Interviewer: Which surface of the target does the binder cover?

Designer: A patch built mostly from helices, with a short stretch of loop beside them. It mixes greasy side chains with charged ones of both signs, so a binder has to offer both packing and polar partners. The target is an antibiotic biosynthesis monooxygenase from Alphaproteobacteria, and the binder is a nanobody.

Interviewer: Here are the two starting sequences, each numbered sequentially from its first residue.
Target: MFTRTALFEGKILEGQEDAFFSAVEERLLPIWQRLPRAQNVRLYRPVRRDADAPEIFLVLEIDYPSIEAIEEAMASPERELAKSAHEAIMSMYEGRHYHLVSRRLADARPSD
Starting nanobody: EVQLVESGGGLVQAGGSLRLSCVASGITNGFEFAAWYRQPPGNERDWVATIDPYNTHYADSVKGRFTVSRDNAKNTLYLQMNSLEPEDTATYYCWDLFTKIWGQGTLVTVSS

The two are predicted to dock like this:
Amino acid sequence: MFTRTALFEGKILEGQEDAFFSAVEERLLPIWQRLPRAQNVRLYRPVRRDADAPEIFLVLEIDYPSIEAIEEAMASPERELAKSAHEAIMSMYEGRHYHLVSRRLADARPSD
Amino acid sequence: EVQLVESGGGLVQAGGSLRLSCVASGITNGFEFAAWYRQPPGNERDWVATIDPYNTHYADSVKGRFTVSRDNAKNTLYLQMNSLEPEDTATYYCWDLFTKIWGQGTLVTVSS
Repeated sequence: MFTRTALFEGKILEGQEDAFFSAVEERLLPIWQRLPRAQNVRLYRPVRRDADAPEIFLVLEIDYPSIEAIEEAMASPERELAKSAHEAIMSMYEGRHYHLVSRRLADARPSD
Repeated sequence: EVQLVESGGGLVQAGGSLRLSCVASGITNGFEFAAWYRQPPGNERDWVATIDPYNTHYADSVKGRFTVSRDNAKNTLYLQMNSLEPEDTATYYCWDLFTKIWGQGTLVTVSS
């Protein structure tokens, strides 16, 4: 099990925060949840960070069964749609986004 | 049975115009998130344009010359192609996100 994580670092422009998250949920999420081979899609709006931590304002996680599945998704027409929709929201923030692909080491339940 | 059927291709002189249509049958909500692709002879399939409920986007090679649109009442996706060039010669395909179905393709030949 692998997760491709997108981290959006920087700042949402003043007065654009509600519009930005609405656009992510209305414009991008319908596409992201339909990526080929995707097994789960999670969106996070960070609410706190350590003083020295990077200023991350959005986190996207998509689970896949393999690296090959990620490569298939990245070559797909769904991915092209996602890129186009993302361009529409790029004016609402300053910064960059980048990706981390991780192998799942554990998926443990908390003890009661 | 869901089908996408392209039409409107043909032979046209450079500088001319064509309008492609793609009709969806077997569904009622086609083309909310959709795309046009093209495959030039002997080459890979290239992205041309995307449309979603909020925006349209275009490949750099077609910006200003091509316009994607849809008619929800007719369940039809369109591609208006103006100022055609020989490099636009290709088989054109429509694609729909929710069904993940491709059309059969319509050939456009632009003579110099």

Designer: Every structure and every binding effect we discuss is computed, not measured; plausible as they may look, they remain predictions. In the starting model, CDR3 does much of the work: binder Trp95, Leu97, Phe98 and Lys100 reach target residues from Ile31 and Arg34 across to Pro77, Glu78 and Leu81. CDR1 and CDR2 cover the neighbouring helix surface around target Arg27 and Ser84.

Interviewer: Start with Lys100 in CDR3. What does K100F do?

Designer: The predicted effect is strongly negative, so the starting design remains the best design so far. Lys100 hydrogen-bonds to the backbone of target Arg34, packs against that residue and forms a salt bridge with target Glu78. With Phe100 the model no longer settles on a reliable placement, so there are no new contacts to read. Phenylalanine has no charge to offer Glu78, which probably matters here.

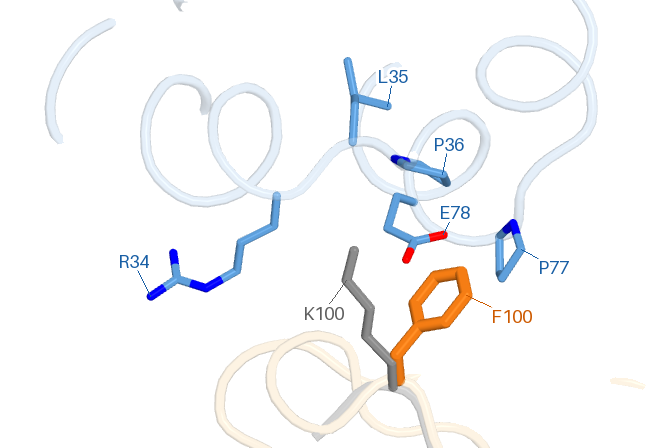
Close-up of K100F on the earlier design's pose, with the old side chain in gray, the new one in orange, and target Arg34, Leu35, Pro36, Pro77 and Glu78 in blue. In every panel, a dashed line is a polar contact in that particular model; the text counts only contacts that most of the models share.

Interviewer: Next, W95V, also in CDR3.

Designer: Computed binding goes down by a wide margin, and the starting design stays in front. Trp95 lies across target Pro77, Glu78 and Leu81. The valine variant has no dependable pose, so its contacts are unknown. A likely reason is size: valine is far smaller than tryptophan and can cover much less of that surface.

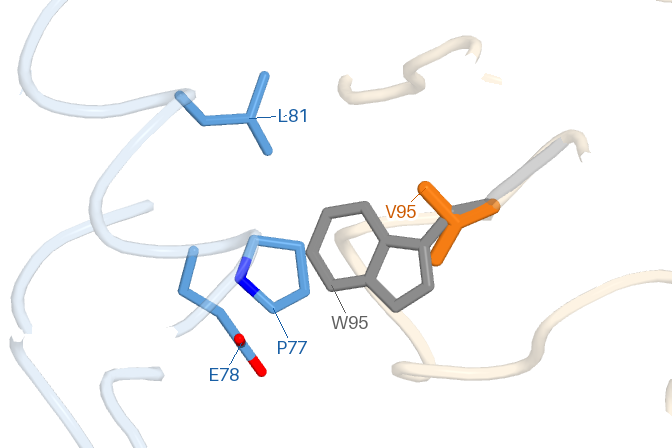
Close-up of W95V on the earlier design's pose, with target Pro77, Glu78 and Leu81.

Interviewer: Back to Lys100, this time with a small branched side chain: K100V.

Designer: Again computed binding falls sharply, and the mutation is not kept. The starting lysine has its salt bridge to target Glu78 and its hydrogen bond to the backbone of Arg34; valine can make neither through its side chain. The binding mode is not predicted reliably, and the missing charge is the plainest explanation.

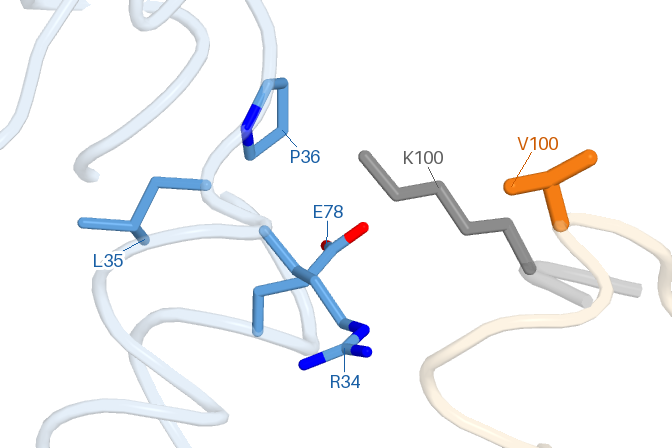
Close-up of K100V on the earlier design's pose, with target Arg34, Leu35, Pro36 and Glu78.

Interviewer: Leucine is longer than valine. Does K100L fare differently?

Designer: No, the predicted effect is just as clearly negative in kind: a large loss, with the starting design still ahead. Leu100 has more greasy surface than valine, but it is equally uncharged beside target Glu78, and the model finds no trustworthy placement. Extra bulk does not appear to replace what the lysine supplies.

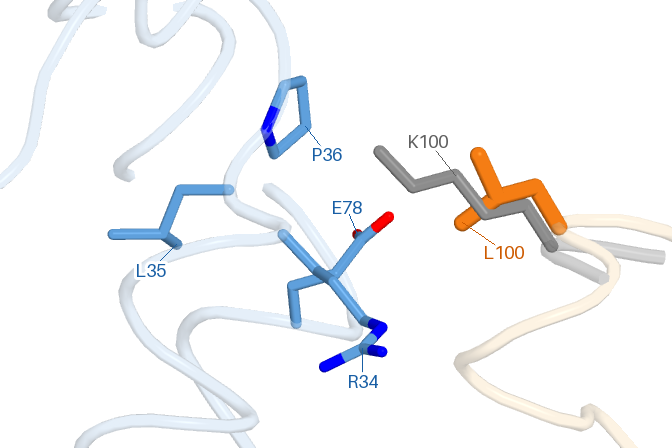
Close-up of K100L on the earlier design's pose, with target Arg34, Leu35, Pro36 and Glu78.

Interviewer: And W95F, which keeps an aromatic ring at position 95?

Designer: Computed binding drops heavily here too, so Trp95 stays. The tryptophan packs on target Pro77, Glu78 and Leu81, while the phenylalanine variant gives no pose we can rely on. Since Phe95 is aromatic, aromaticity alone seems insufficient; the larger surface of tryptophan may be what this spot needs.

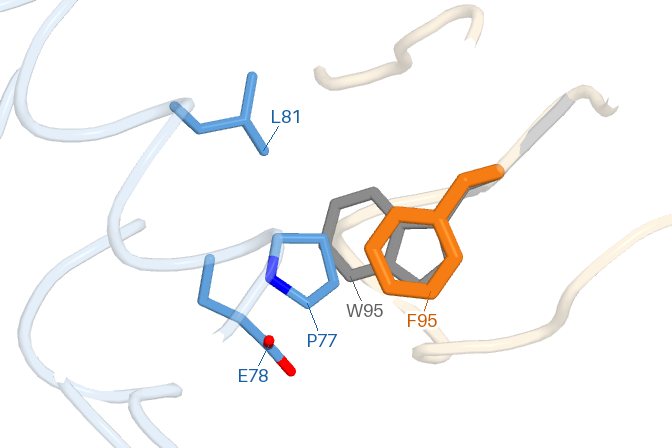
Close-up of W95F on the earlier design's pose, with target Pro77, Glu78 and Leu81.

Interviewer: Move to CDR2. What happens with N55W?

Designer: Computed binding is essentially unchanged, so the starting design is retained. Asn55 has only marginal contact with target Arg27 and Ala88. Trp55 packs against both and also against Ile89, while binder Phe33 gains contact with Arg27 and Thr50 with Ser84. The contacts don't explain why this brings no predicted benefit; more touching is evidently not always more binding.

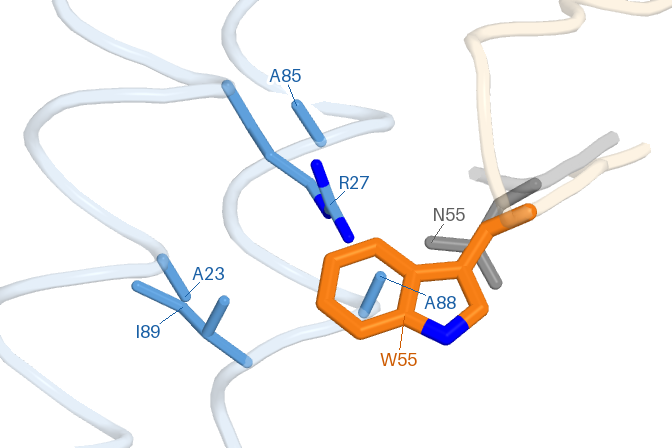
Close-up of N55W, with target Ala23, Arg27, Ala85, Ala88 and Ile89.

Interviewer: Its neighbour in CDR2 is Tyr54. What about Y54W?

Designer: Computed binding goes up by a large margin, and this variant becomes the best design so far. Tyr54 packs on target Glu26 and Arg27, and Trp54 packs on the same pair. Binder Asn55 also gains contact with target Ala88. The larger aromatic surface probably suits this spot, particularly beside the positively charged Arg27.

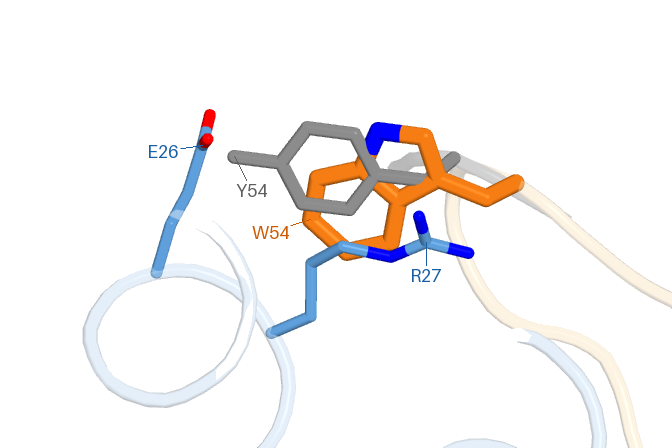
Close-up of Y54W, with target Glu26 and Arg27.

Interviewer: With Trp54 in place, try position 100 once more: K100I.

Designer: The predicted effect is strongly negative, and the Trp54 design carries on unchanged. Lys100 still has its salt bridge to target Glu78 and its hydrogen bond to the backbone of Arg34 in this background. Isoleucine, like the other greasy replacements, carries no charge, and the pose is again unreliable.

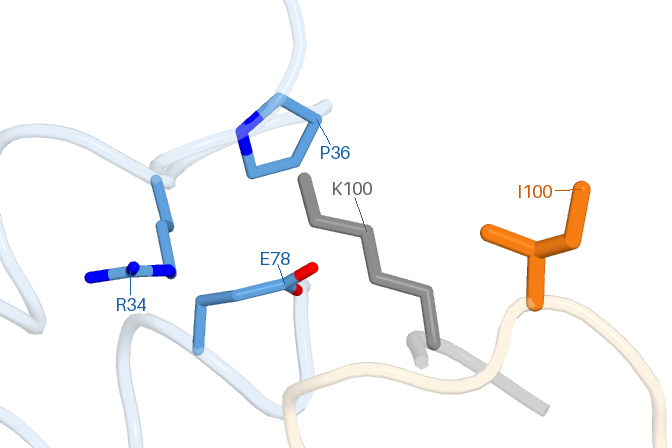
Close-up of K100I on the earlier design's pose, with target Arg34, Pro36 and Glu78.

Interviewer: D52E keeps the negative charge in CDR2 and lengthens the side chain. Where does that lead?

Designer: To a large drop in computed binding, so Asp52 is kept. On paper the new contacts look attractive: Asp52 only grazes target Ala85, whereas Glu52 packs on it and forms a salt bridge with target Arg27. Thr50 also gains contact with Ser84, though Asn55 loses Ala88. That one loss hardly accounts for so large a fall, so the contacts leave it unexplained.

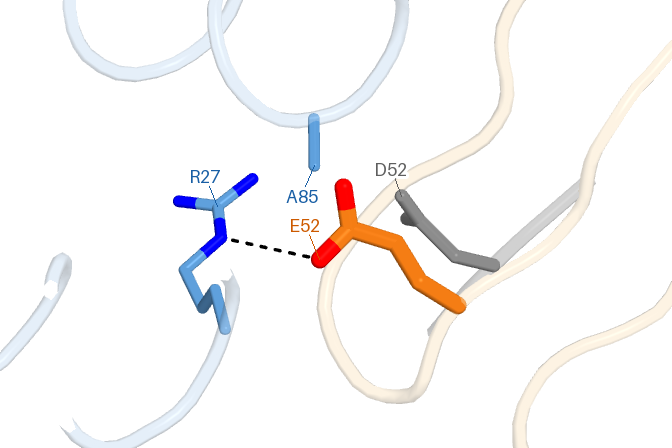
Close-up of D52E, with target Arg27 and Ala85.

Interviewer: Now three mutations at once: G30A+F33Y in CDR1, plus F98Y in CDR3.

Designer: Computed binding goes up, and the triple variant is the new best design so far. Residue 30 has no steady contact with the target before or after. Tyr33 packs on target Ile31 and Leu81 as Phe33 does, and Tyr98 stays against Arg34 as Phe98 does, while Asn55 loses Ala88. The listed contacts don't show where the gain comes from, and the three mutations can't be credited separately.

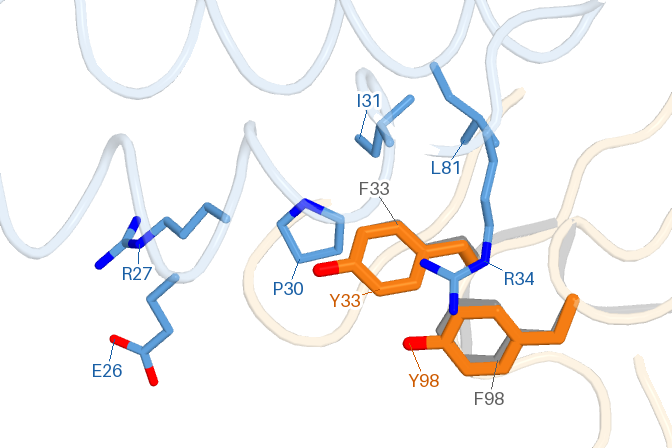
Close-up of F33Y and F98Y, with target Glu26, Arg27, Pro30, Ile31, Arg34 and Leu81.

Interviewer: His57 in CDR2 touches the target directly. What does H57G do?

Designer: The predicted effect is positive, and Gly57 joins the best design so far. His57 hydrogen-bonds to the backbone of target Ser84 and packs on Ser84 and Glu87; Gly57 only just meets Ser84. In return, binder Tyr33 gains a hydrogen bond to the backbone of target Arg27, and Asn55 packs on Ala88 again. Removing the bulky side chain may give its neighbours room to make better contacts.

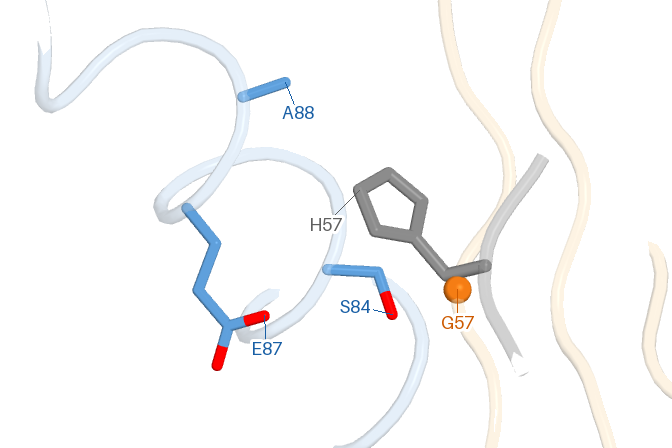
Close-up of H57G, with target Ser84, Glu87 and Ala88.

Interviewer: The opposite direction, then, in company: A34F+G57F+Y98F.

Designer: Computed binding goes down a long way, and the Gly57 design holds its place. Phe57 packs on target Ser84, Glu87 and Ala88, yet Asn55 loses its contact with Ala88. Residue 34, in CDR1, has only slight contact with Leu81 either way, and position 98 stays on Arg34. A large side chain at 57 may crowd Asn55, but the variant doesn't isolate which mutation does the harm.

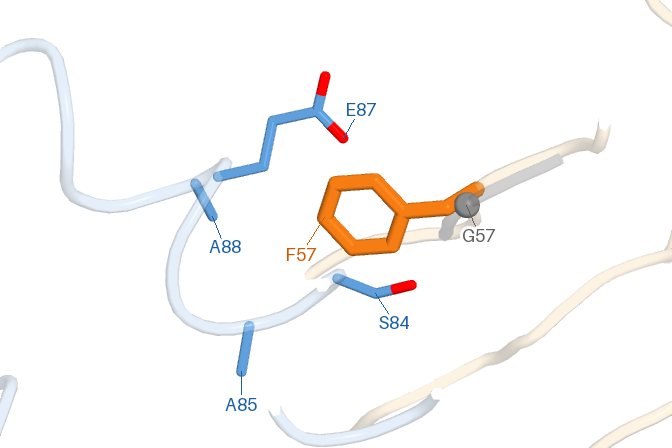
Close-up of G57F, with target Ser84, Ala85, Glu87 and Ala88.

Interviewer: Another trio: N55R+W95H+Y98L.

Designer: The predicted effect is strongly negative, and none of the three is adopted. In the best design so far, Asn55 hydrogen-bonds to the backbone of target Ser84 and packs on Ala88, Trp95 covers Pro77, Glu78 and Leu81, and Tyr98 lies on Arg34. The variant has no reliable pose. Shrinking Trp95 to histidine is a plausible contributor, given the earlier losses there, but blame can't be assigned.

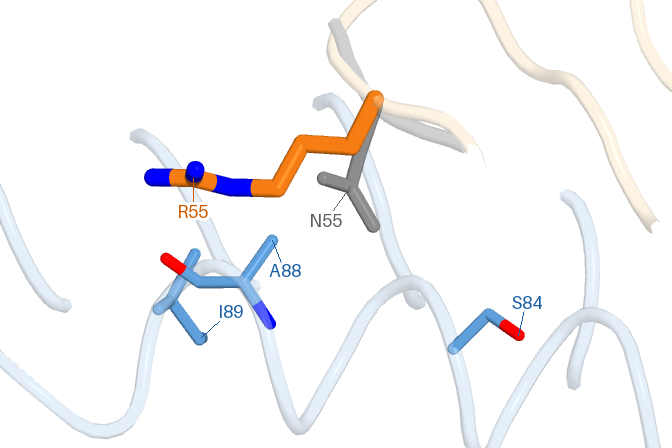
Close-up of N55R on the earlier design's pose, with target Ser84, Ala88 and Ile89.

Interviewer: What about Y33H+W54Y+G57A, across CDR1 and CDR2?

Designer: Computed binding goes down, plainly though not drastically, so the best design so far is unchanged. His33 still packs on target Ile31 and Leu81 but lacks Tyr33's hydrogen bond to the backbone of Arg27. Tyr54 keeps its packing on Glu26 and Arg27 and adds a hydrogen bond to Glu26. Ala57, like Gly57, only brushes Ser84. The smaller aromatic surface at 54 may cost something, but the shares can't be separated.

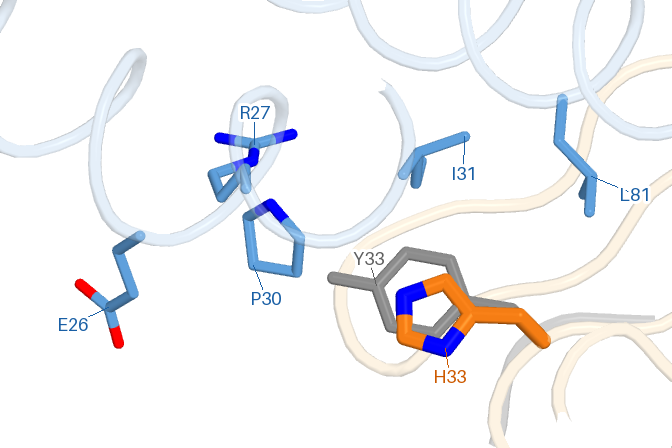
Close-up of Y33H, with target Glu26, Arg27, Pro30, Ile31 and Leu81.

Interviewer: And Y33S+G57P+L97E?

Designer: A severe fall in computed binding; all three are dropped. Leu97, in CDR3, packs on target Ile31, Arg34, Glu78 and Leu81, and Tyr33 also rests on Ile31 and Leu81. No dependable pose emerges for the variant. Placing a negative charge near target Glu78 and greasy residues is a likely problem, though Ser33 and Pro57 could contribute as well.

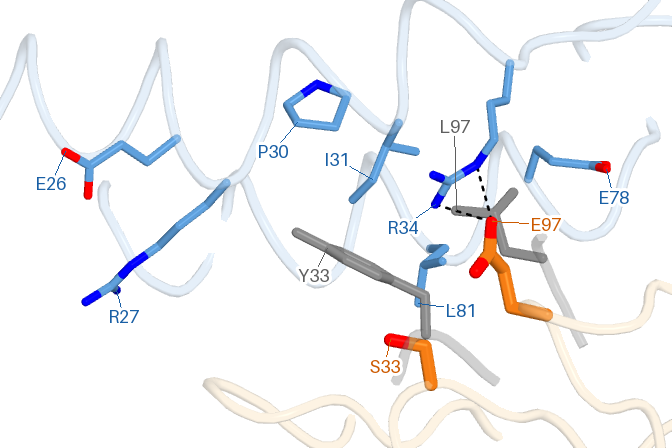
Close-up of L97E and Y33S, with target Glu26, Arg27, Pro30, Ile31, Arg34, Glu78 and Leu81.

Interviewer: Take position 57 alone, with a small polar side chain: G57S.

Designer: No real change in computed binding, so Gly57 stays. Ser57 touches target Ser84 as lightly as glycine does, and no other contact shifts. A small side chain appears to be tolerated here without adding anything.

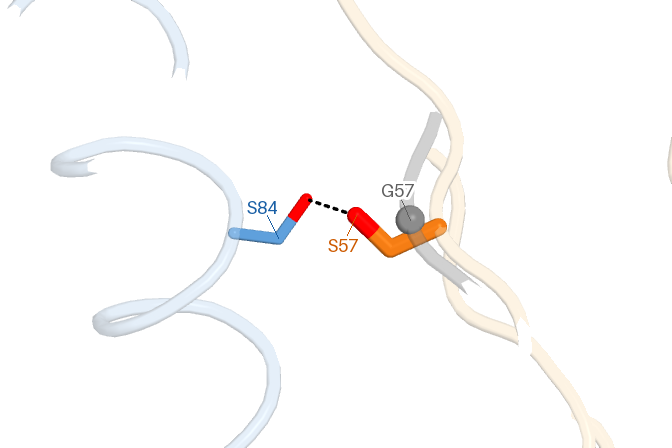
Close-up of G57S, with target Ser84.

Interviewer: And position 97 alone, where L97Q swaps a greasy side chain for a polar, uncharged one?

Designer: The predicted effect is negative, a plain loss, and Leu97 is retained. Gln97 still packs on target Arg34 and Leu81 but gives up Ile31 and Glu78. Binder Tyr33 also loses its hydrogen bond to the backbone of Arg27. A polar side chain probably suits the greasy part of this surface, Ile31 especially, less well than leucine.

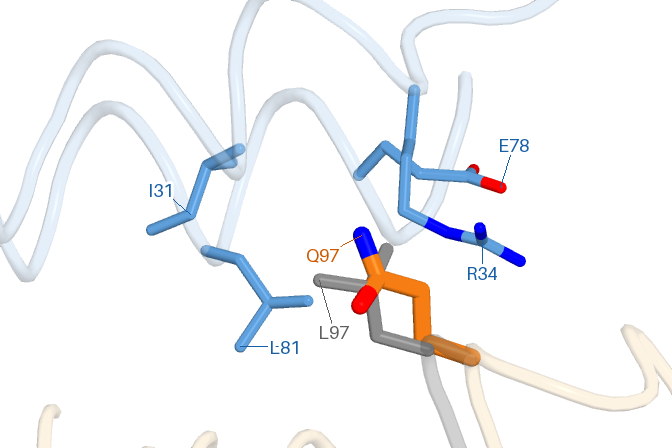
Close-up of L97Q, with target Ile31, Arg34, Glu78 and Leu81.

Interviewer: Then Y33R in CDR1, which brings in a positive charge.

Designer: Computed binding stays about level, so Tyr33 is kept. Arg33 packs on the same target residues, Ile31 and Leu81, and exchanges the hydrogen bond to the backbone of Arg27 for one to the backbone of Glu26. One hydrogen bond replacing another may be why the two come out even.

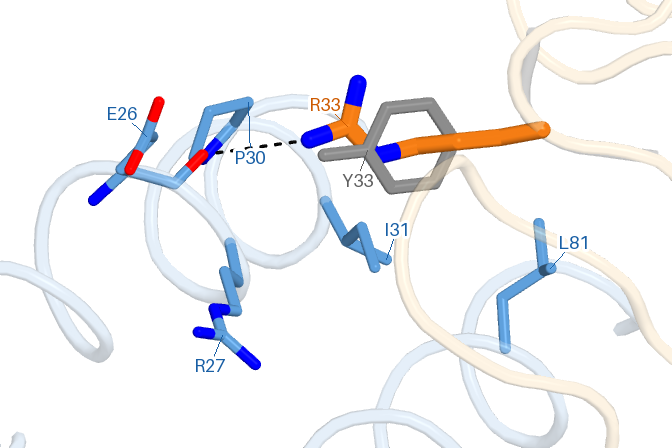
Close-up of Y33R, with target Glu26, Arg27, Pro30, Ile31 and Leu81.

Interviewer: So which design finishes on top?

Designer: The one carrying Y54W+G30A+F33Y+F98Y+H57G, with computed binding far above the starting design's and a confidently predicted interface.
Final nanobody: EVQLVESGGGLVQAGGSLRLSCVASGITNAFEYAAWYRQPPGNERDWVATIDPWNTGYADSVKGRFTVSRDNAKNTLYLQMNSLEPEDTATYYCWDLYTKIWGQGTLVTVSS

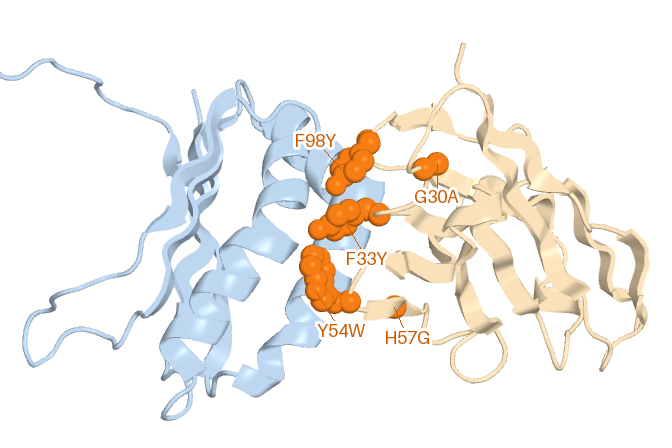
The whole final complex, with the target in pale blue, the binder in pale orange, and the side chains that differ from the start as orange spheres.

Interviewer: What does this target want from a binder, then?

Designer: The predictions favor a CDR3 anchored at two points. Position 100 wants lysine, whose positive charge pairs with target Glu78; all four uncharged, greasy replacements lose heavily. Position 95 wants the full size of tryptophan over Pro77, Glu78 and Leu81, since valine and phenylalanine both fail alone. Between them, position 97 favors a greasy side chain: glutamine is worse by itself, and glutamate fails in company.

In CDR2, position 54 favors tryptophan against Glu26 and Arg27. Position 57 is best kept small: glycine beats histidine and serine matches glycine, while the evidence against phenylalanine and proline comes only from combinations. Position 52 should stay aspartate, even though glutamate gains a salt bridge. Asn55 can stay, as tryptophan gives no benefit there.

In CDR1, tyrosine and arginine serve about equally at position 33. An aromatic residue on Arg34 is a reasonable choice at position 98, but that position is never tested alone. Above all, avoid judging a mutation by its contact count: Glu52 and Trp55 both add contacts without improving predicted binding.